Engineer: What chemical problem does this site pose?

Analyst: The target, a class I SAM-dependent methyltransferase from Actinomycetes, presents hydrophobic strand and helix surfaces bordered by charged residues. A binder has to cover the greasy part while accommodating that polar rim. Every structure here, and every gain, loss or tie, is computed rather than measured.

Engineer: The target sequence is: MIVDTCDHSRRFLDLGCGNGSVAKRVLEAWPQAQVLATDSDADAVVSARATLADFGDRAEVTWDDAGAQLEPGFDVIALNPPFHEGTSVDATLVQHLLDGAARLLADGGELFVVHNSHLRYRDEVQQRFARVEEVARNKRYSVLKARG

The starting 72-residue minibinder is: SMKKLTKEYYKALSIFLDKNDGEEGIQEVFLMYILPEEQAKKFMKKNGKDSDIFKKMLKLIKEMKKEKKENQ

Predicted complex (target, then binder):
């Protein structure tokens, strides 16, 4: 898709998108957003395609390993498999996804990470991004914002 | 370029997250951090009739912005 990436649209990546719920909410709330949702799990991709089916050219879903086949240039990257489903994210998987995010983020772009507070995600994010800010936390979750 | 979120907006979302230790609402909180503030507030107003989470977030945002005005 040819996207006018100047002042009128934002390229958003849902990295490790699961069923596509984050991508869907972005598309609903932000008319200028162009959303790509990607996951390495084939079942997740099937689910995300169903979730995003009605958004036409504004949504794309790919089956990919941490966005390896994607071109850089995303203005916003969301990295969040929600933990309410009982899934702990393996540290090796976190590192792999963060490497993908670091490559894919445009200059001036922002990465948002939601993670379980007991995991040491901040250290991993700080190894890959120059500016990291914890924007919120509770006993179970932390929300980080990172920039190159 | 990304529009910077206001301090009062961040504070409201942080307070909401602090009071909600469960998983309910985490995706909504996350979404509100990644959207531009005006788009997020607009979305919450449109969907707030059917969402206690969005009602609570909007209330907190209004409270934080009122407190800023009164302290200036």
């Amino acid at each position: 898709m040819i996207v006018d990436t100047c002042d009128h649209s934002r390229r958003f990546l849902d990295l490790g998108c699961g069923n596509g719920s984050v991508a869907k909410r972005v598309l609903e709330a932000w008319p200028q957003a162009q959303v790509l949702a990607t996951d390495s799990d084939a079942d997740a991709v099937v689910s995300a395609r169903a979730t995003l089916a009605d958004f036409g050219d504004r949504a794309e879903v790919t089956w990919d390993d941490a966005g390896a086949q994607l071109e850089p240039g995303f203005d916003v990257i969301a990295l969040n498999p929600p933990f309410h489903e009982g899934t702990s994210v393996d540290a090796t998987l976190v590192q792999h996804l963060l490497d993908g995010a670091a490559r894919l983020l445009a200059d001036g772009g922002e990465l948002f990470v939601v993670h379980n507070s007991h995991l040491r995600y901040r250290d991993e994010v700080q190894q890959r991004f120059a500016r990291v800010e914890e924007v919120a936390r509770n006993k179970r979750y932390s929300v980080l914002k990172a920039r190159g | 370029s990304m529009k910077k979120l206001t301090k009062e907006y961040y504070k409201a979302l942080s307070i909401f997250l602090d009071k909600n230790d469960g998983e309910e609402g985490i995706q909504e909180v996350f979404l509100m951090y990644i959207l531009p503030e005006e788009q997020a507030k607009k979305f919450m107003k449109k969907n707030g009739k059917d969402s206690d989470i969005f009602k609570k977030m909007l209330k907190l945002i209004k409270e934080m912005k009122k407190e800023k005005k009164e302290n200036q």

What happens with D21P, E23L and Q39M in the binder?

Analyst: This design is predicted to diminish binding. Binder E23 loses the charge that pairs with target R140, while loop residue D21 and helix 3's Q39 originally only graze the target. The new pose is uncertain, so no single swap can be blamed.

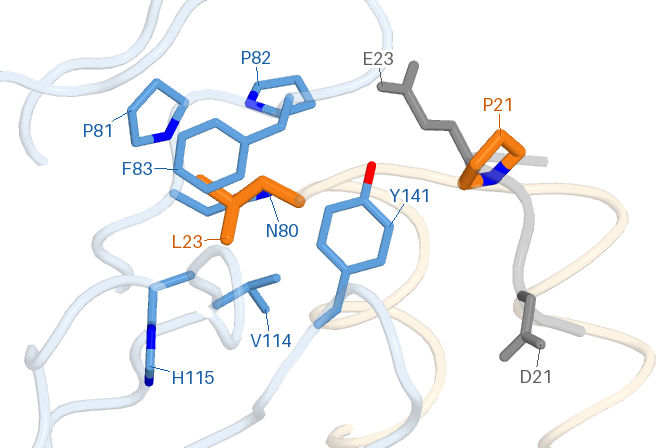
E23L and D21P overlaid on the earlier pose near target N80, F83 and Y141, with old side chains gray, new ones orange and target residues blue. These views use one predicted model apiece and draw its polar contacts as dashes; the text follows the consensus of the predictions, so the two can differ.

Engineer: And I26Y with L31E?

Analyst: The pair is predicted to diminish binding sharply. In binder helix 2, I26 rests against target V114 and Y141, and L31 against target R25 and V26. No reliable pose emerges, but extra bulk and charge plausibly disrupt these nonpolar contacts.

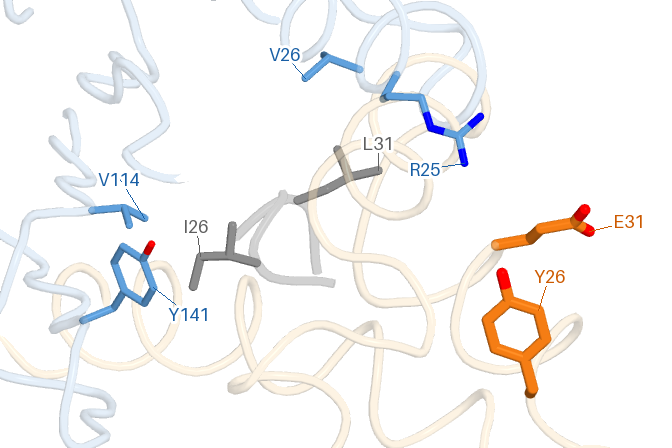
I26Y and L31E overlaid on the earlier pose, with target R25, V26, V114 and Y141.

Engineer: What about Y10S, E23Q and L31D?

Analyst: Together they diminish predicted binding. Binder Y10, in helix 1, covers target V135 and hydrogen-bonds to K145, a reach serine lacks. The binder also gives up E23's charge and L31's greasy surface, though the resulting placement is unclear.

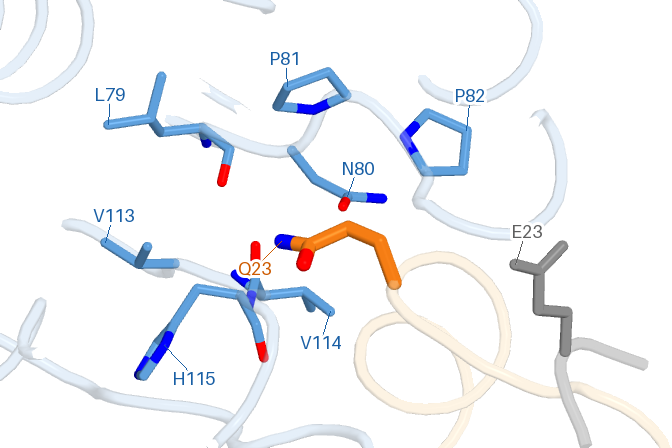
E23Q overlaid on the earlier pose near target N80, P82 and V114.

Engineer: How do L17E, Y33D and L35A fare?

Analyst: They are predicted to diminish binding greatly. Binder L17 lies along target A136 to N138, Y33 against target F112, V135 and A136, and L35 against target A29 and W30. Carboxylates may suit these surfaces poorly, but the model settles on no arrangement.

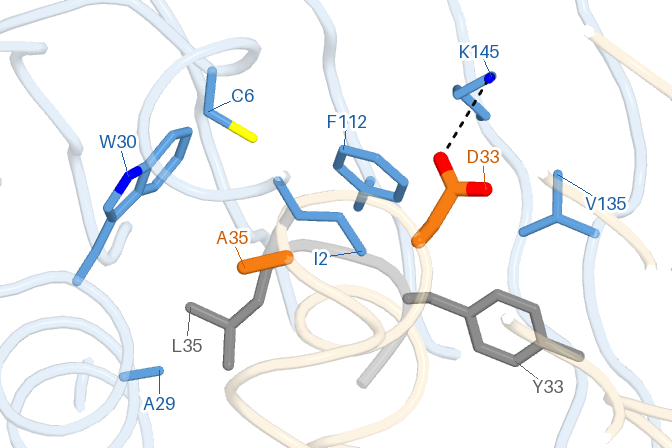
Y33D and L35A with target A29, W30, F112 and V135.

Engineer: Next is N20H with I26G.

Analyst: Expect this to diminish binding severely. Binder loop residue N20 only brushes target N138, whereas I26 covers target V114 and Y141. Glycine removes that cover and can loosen a helix, a likely explanation given no dependable pose.

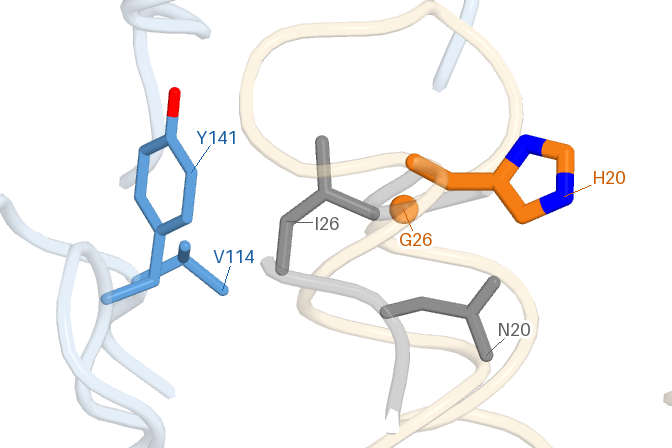
I26G and N20H overlaid on the earlier pose, with target V114 and Y141.

Engineer: What do E23R, F30Y and L31F do?

Analyst: They are predicted to diminish binding. Arginine puts a positive charge where the binder pairs with target R140. Binder F30, nestled against target A78, F112 and V114, gains a hydroxyl, and L31 becomes bulkier. With the pose unresolved, any of these could matter.

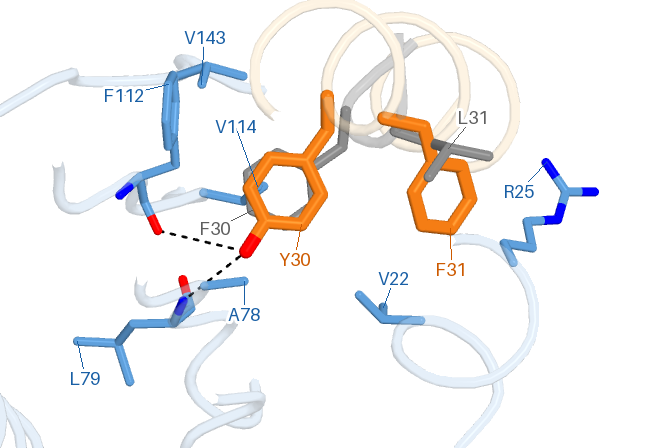
F30Y and L31F with target V22, R25, A78 and F112.

Engineer: And L17F, F30M and P36L?

Analyst: The set is predicted to diminish binding heavily. Binder L17 and F30 are existing contacts, and loop residue P36 leans on target W30. All stay hydrophobic, so shape or loop rigidity may matter, though the new contacts cannot be trusted.

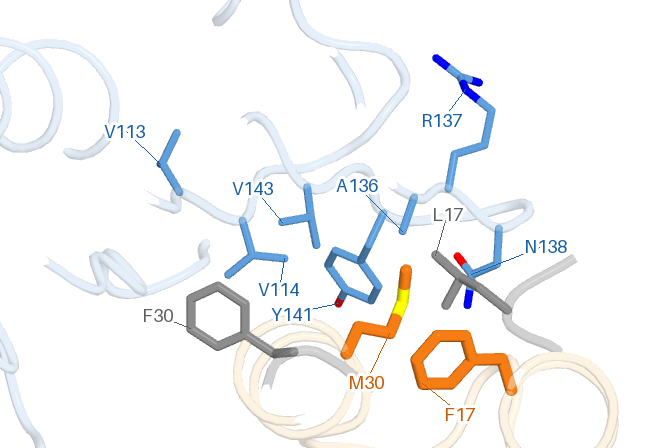
F30M and L17F with target V114, A136, R137 and Y141.

Engineer: What about Q27S alone?

Analyst: Predicted binding is essentially unchanged. Binder Q27, in helix 2, hydrogen-bonds to target S21, while serine just skims target R25. Binder Y10's bond to target K145 also disappears, so neither bond seems essential here. The starting design remains the current lead.

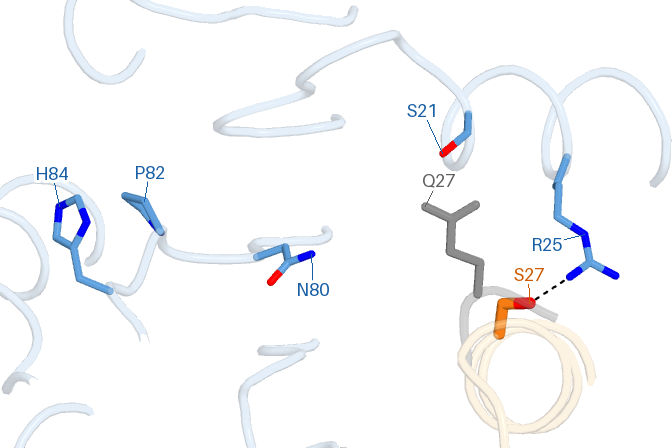
Q27S with target S21, R25 and N80.

Engineer: How about T6K and E24D?

Analyst: These are predicted to boost binding, and this design becomes the current lead. Neither original residue has a lasting contact. Now binder D24 forms a salt bridge with target R25, and K6 grazes target E133.

The pose also shifts. Binder Y9 and Y10 hydrogen-bond to the target backbone at V135 and E134, and binder L13 meets target A136, replacing Y10's earlier contacts. The gain could come from either swap or the repositioning.

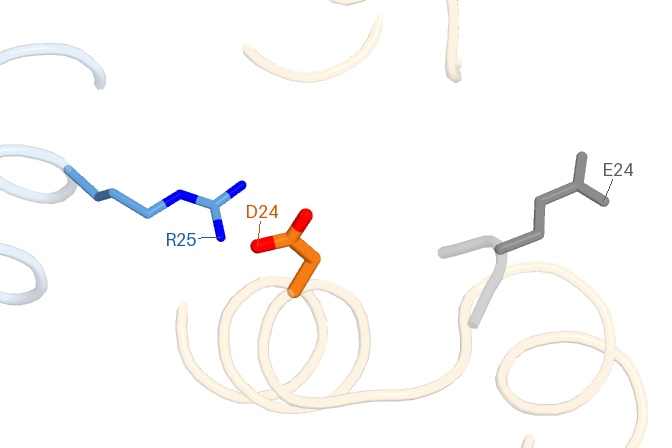
E24D beside target R25, with the old binder overlaid on the new pose.

Engineer: From there, F43Y and Q72E?

Analyst: Predicted binding holds level, so neither is kept. Either ring at binder position 43 touches target A29. At the binder's tail, E72 trades glutamine's hydrogen bond to target R131 for salt bridges with R131 and R147, while binder E28 loses its bridge to target R25. These may cancel.

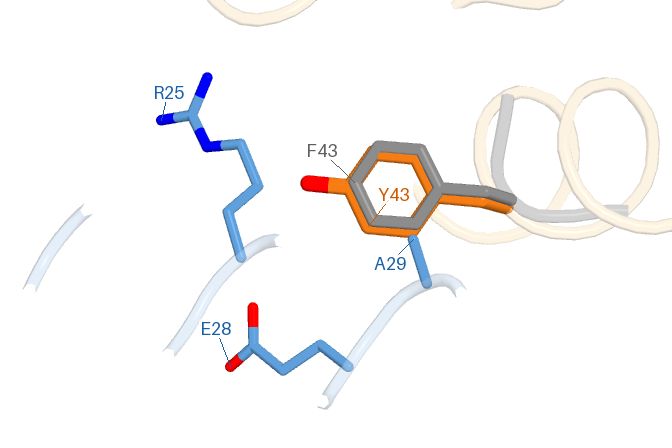
F43Y with target R25, E28 and A29.

Engineer: What about E28R, L35D and P36E?

Analyst: This design is predicted to diminish binding. Binder R28 faces target R25, turning attraction into likely repulsion. In the binder's loop, D35 keeps target W30 but loses A29, and E36 leaves W30 for target I2. The pose moves, and helix 1 loses its bonds to the target backbone.

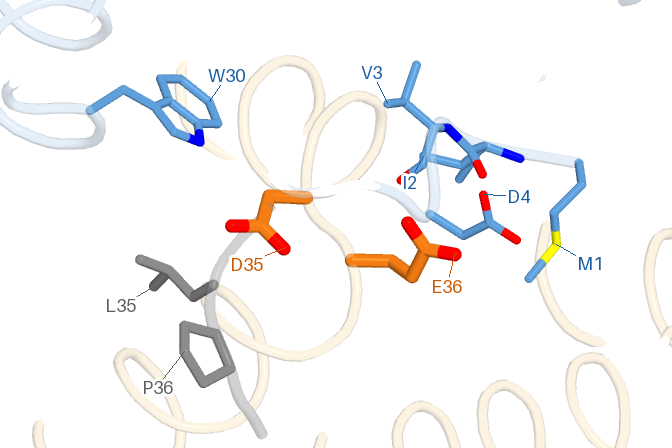
P36E and L35D near target I2 and W30, with the old binder overlaid on the new pose.

Engineer: And Y33A alone?

Analyst: It is predicted to boost binding, giving a new current lead. Binder Y33 contacts target F112 and V135, while alanine keeps only F112. The pose shifts, and binder K6 bridges to target E133, albeit near the like charge of target K145. Helix 1 gives up its backbone bonds to target E134 and V135. Perhaps a small, uncharged side chain lets the binder seat better.

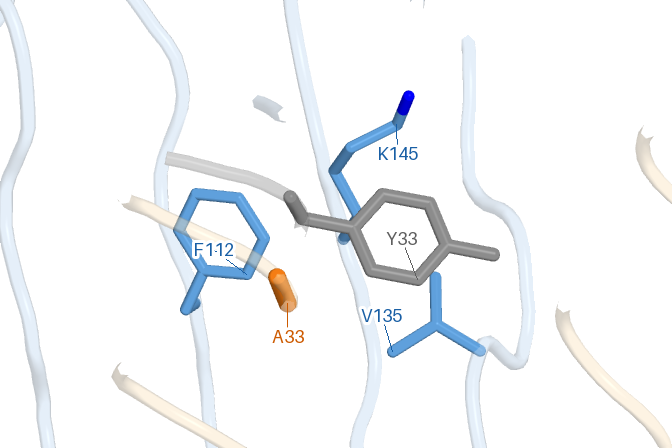
Y33A with target F112, V135 and K145.

Engineer: Next come E23D, I34E and F43L.

Analyst: They are predicted to diminish binding drastically. Binder E23 and F43 now have little or no contact, but I34 sits among target F12, W30, V76 and F112. Burying a charge there is the likeliest cost, although the pose is undetermined.

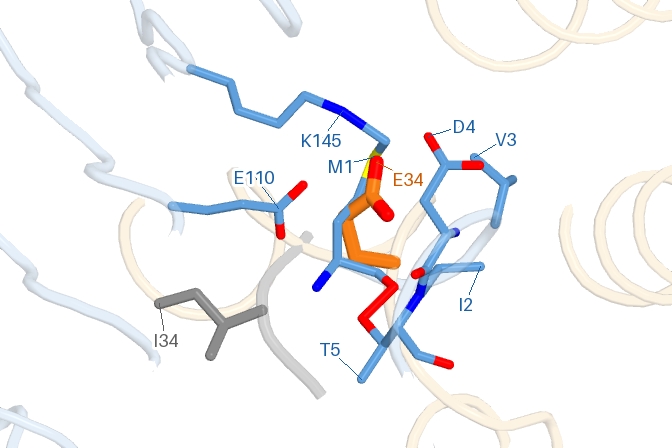
I34E overlaid on the earlier pose near target I2, E110 and K145.

Engineer: What about S14N, E23D and Q27R?

Analyst: Here the swaps greatly diminish predicted binding. Binder S14 hydrogen-bonds to target R137's backbone, and Q27 to target S21 and R25. Since serine is tolerated at 27 earlier, arginine's bulk or charge beside target R25 is a suspect. No credible pose confirms that, and the other swaps may contribute.

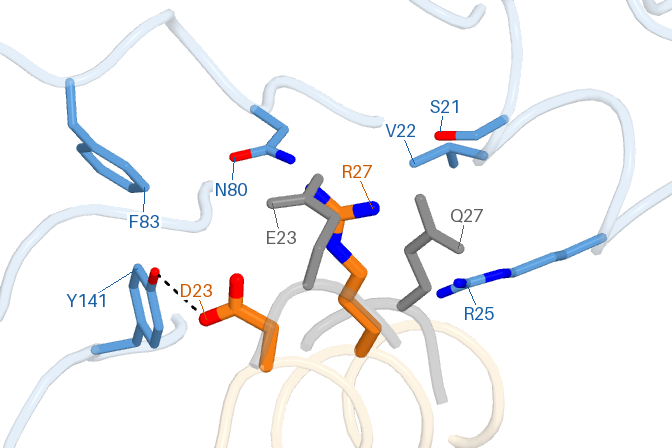
Q27R and E23D with target S21, R25 and Y141.

Engineer: How do F30L, Q39E and F43Y fare?

Analyst: The combination is predicted to boost binding and becomes the current lead. Binder L30 keeps target F112 and V114, drops N80, V113 and V143, and adds V22. Binder E39 still touches target W30, and Y43 only skims the target.

Elsewhere, binder L17 reaches target Y141, L31 reaches target A29, and D24 replaces binder E28 as target R25's partner. Leucine may fit better, but its effect is not isolated.

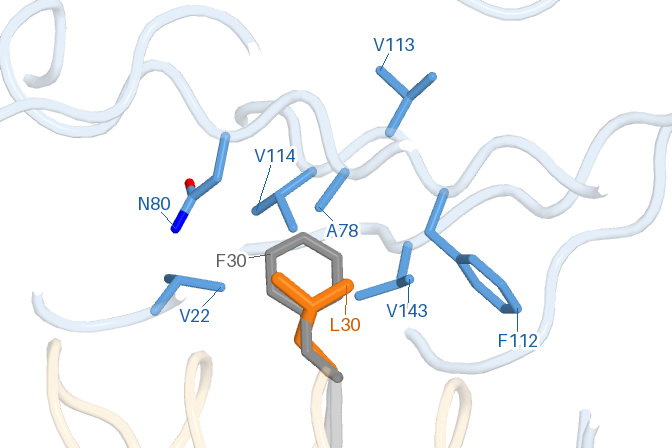
F30L with target V22, F112, V114 and V143.

Engineer: And K69R?

Analyst: It leaves predicted binding about the same and is not kept. Neither side chain, in binder helix 4, makes sustained contact with the target.

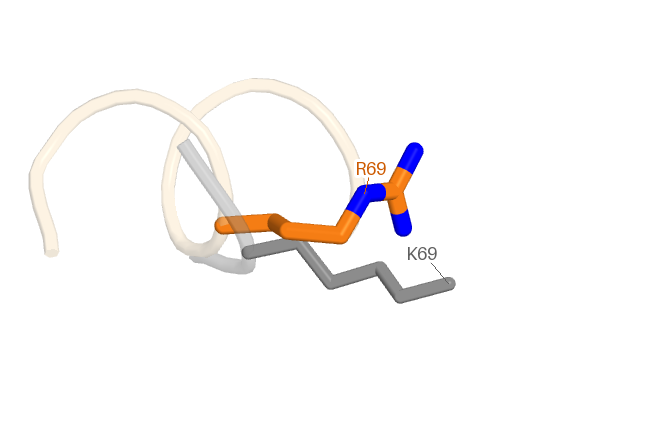
K69R, with no target residue close enough to draw.

Engineer: Which design is best overall?

Analyst: The one carrying T6K, E24D, F30L, Y33A, Q39E and F43Y. It has a confidently modelled interface and is predicted to boost binding greatly over the start.

Its sequence is: SMKKLKKEYYKALSIFLDKNDGEDGIQEVLLMAILPEEEAKKYMKKNGKDSDIFKKMLKLIKEMKKEKKENQ

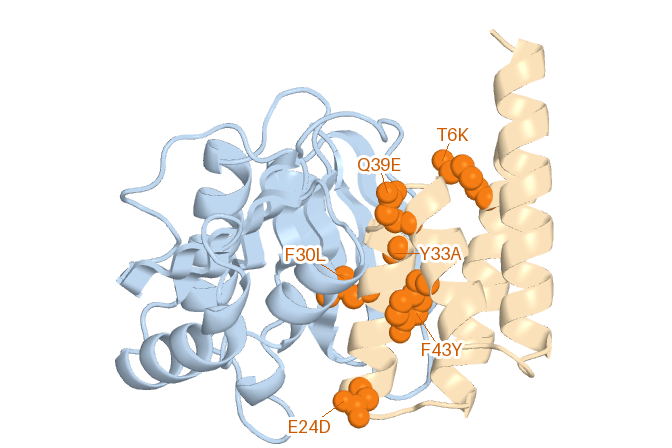
The final complex, with the target pale blue, the binder pale orange and changed side chains as orange spheres.

Engineer: So what does this target want from a binder?

Analyst: The predictions favor aliphatic side chains at binder positions 26, 30, 31 and 34, covering target V22, V26, F112 and V114, with small alanine at 33. Binder L35 and P36 cover target W30, while Y10 and L17 follow the target from E133 to Y141. At the rim, they favor binder D24 opposite target R25 and, more tentatively, K6 near target E133.

They disfavor charges in the hydrophobic contacts, glycine at binder 26, and arginine beside target R25. Those warnings come from combined swaps, so each is an inference.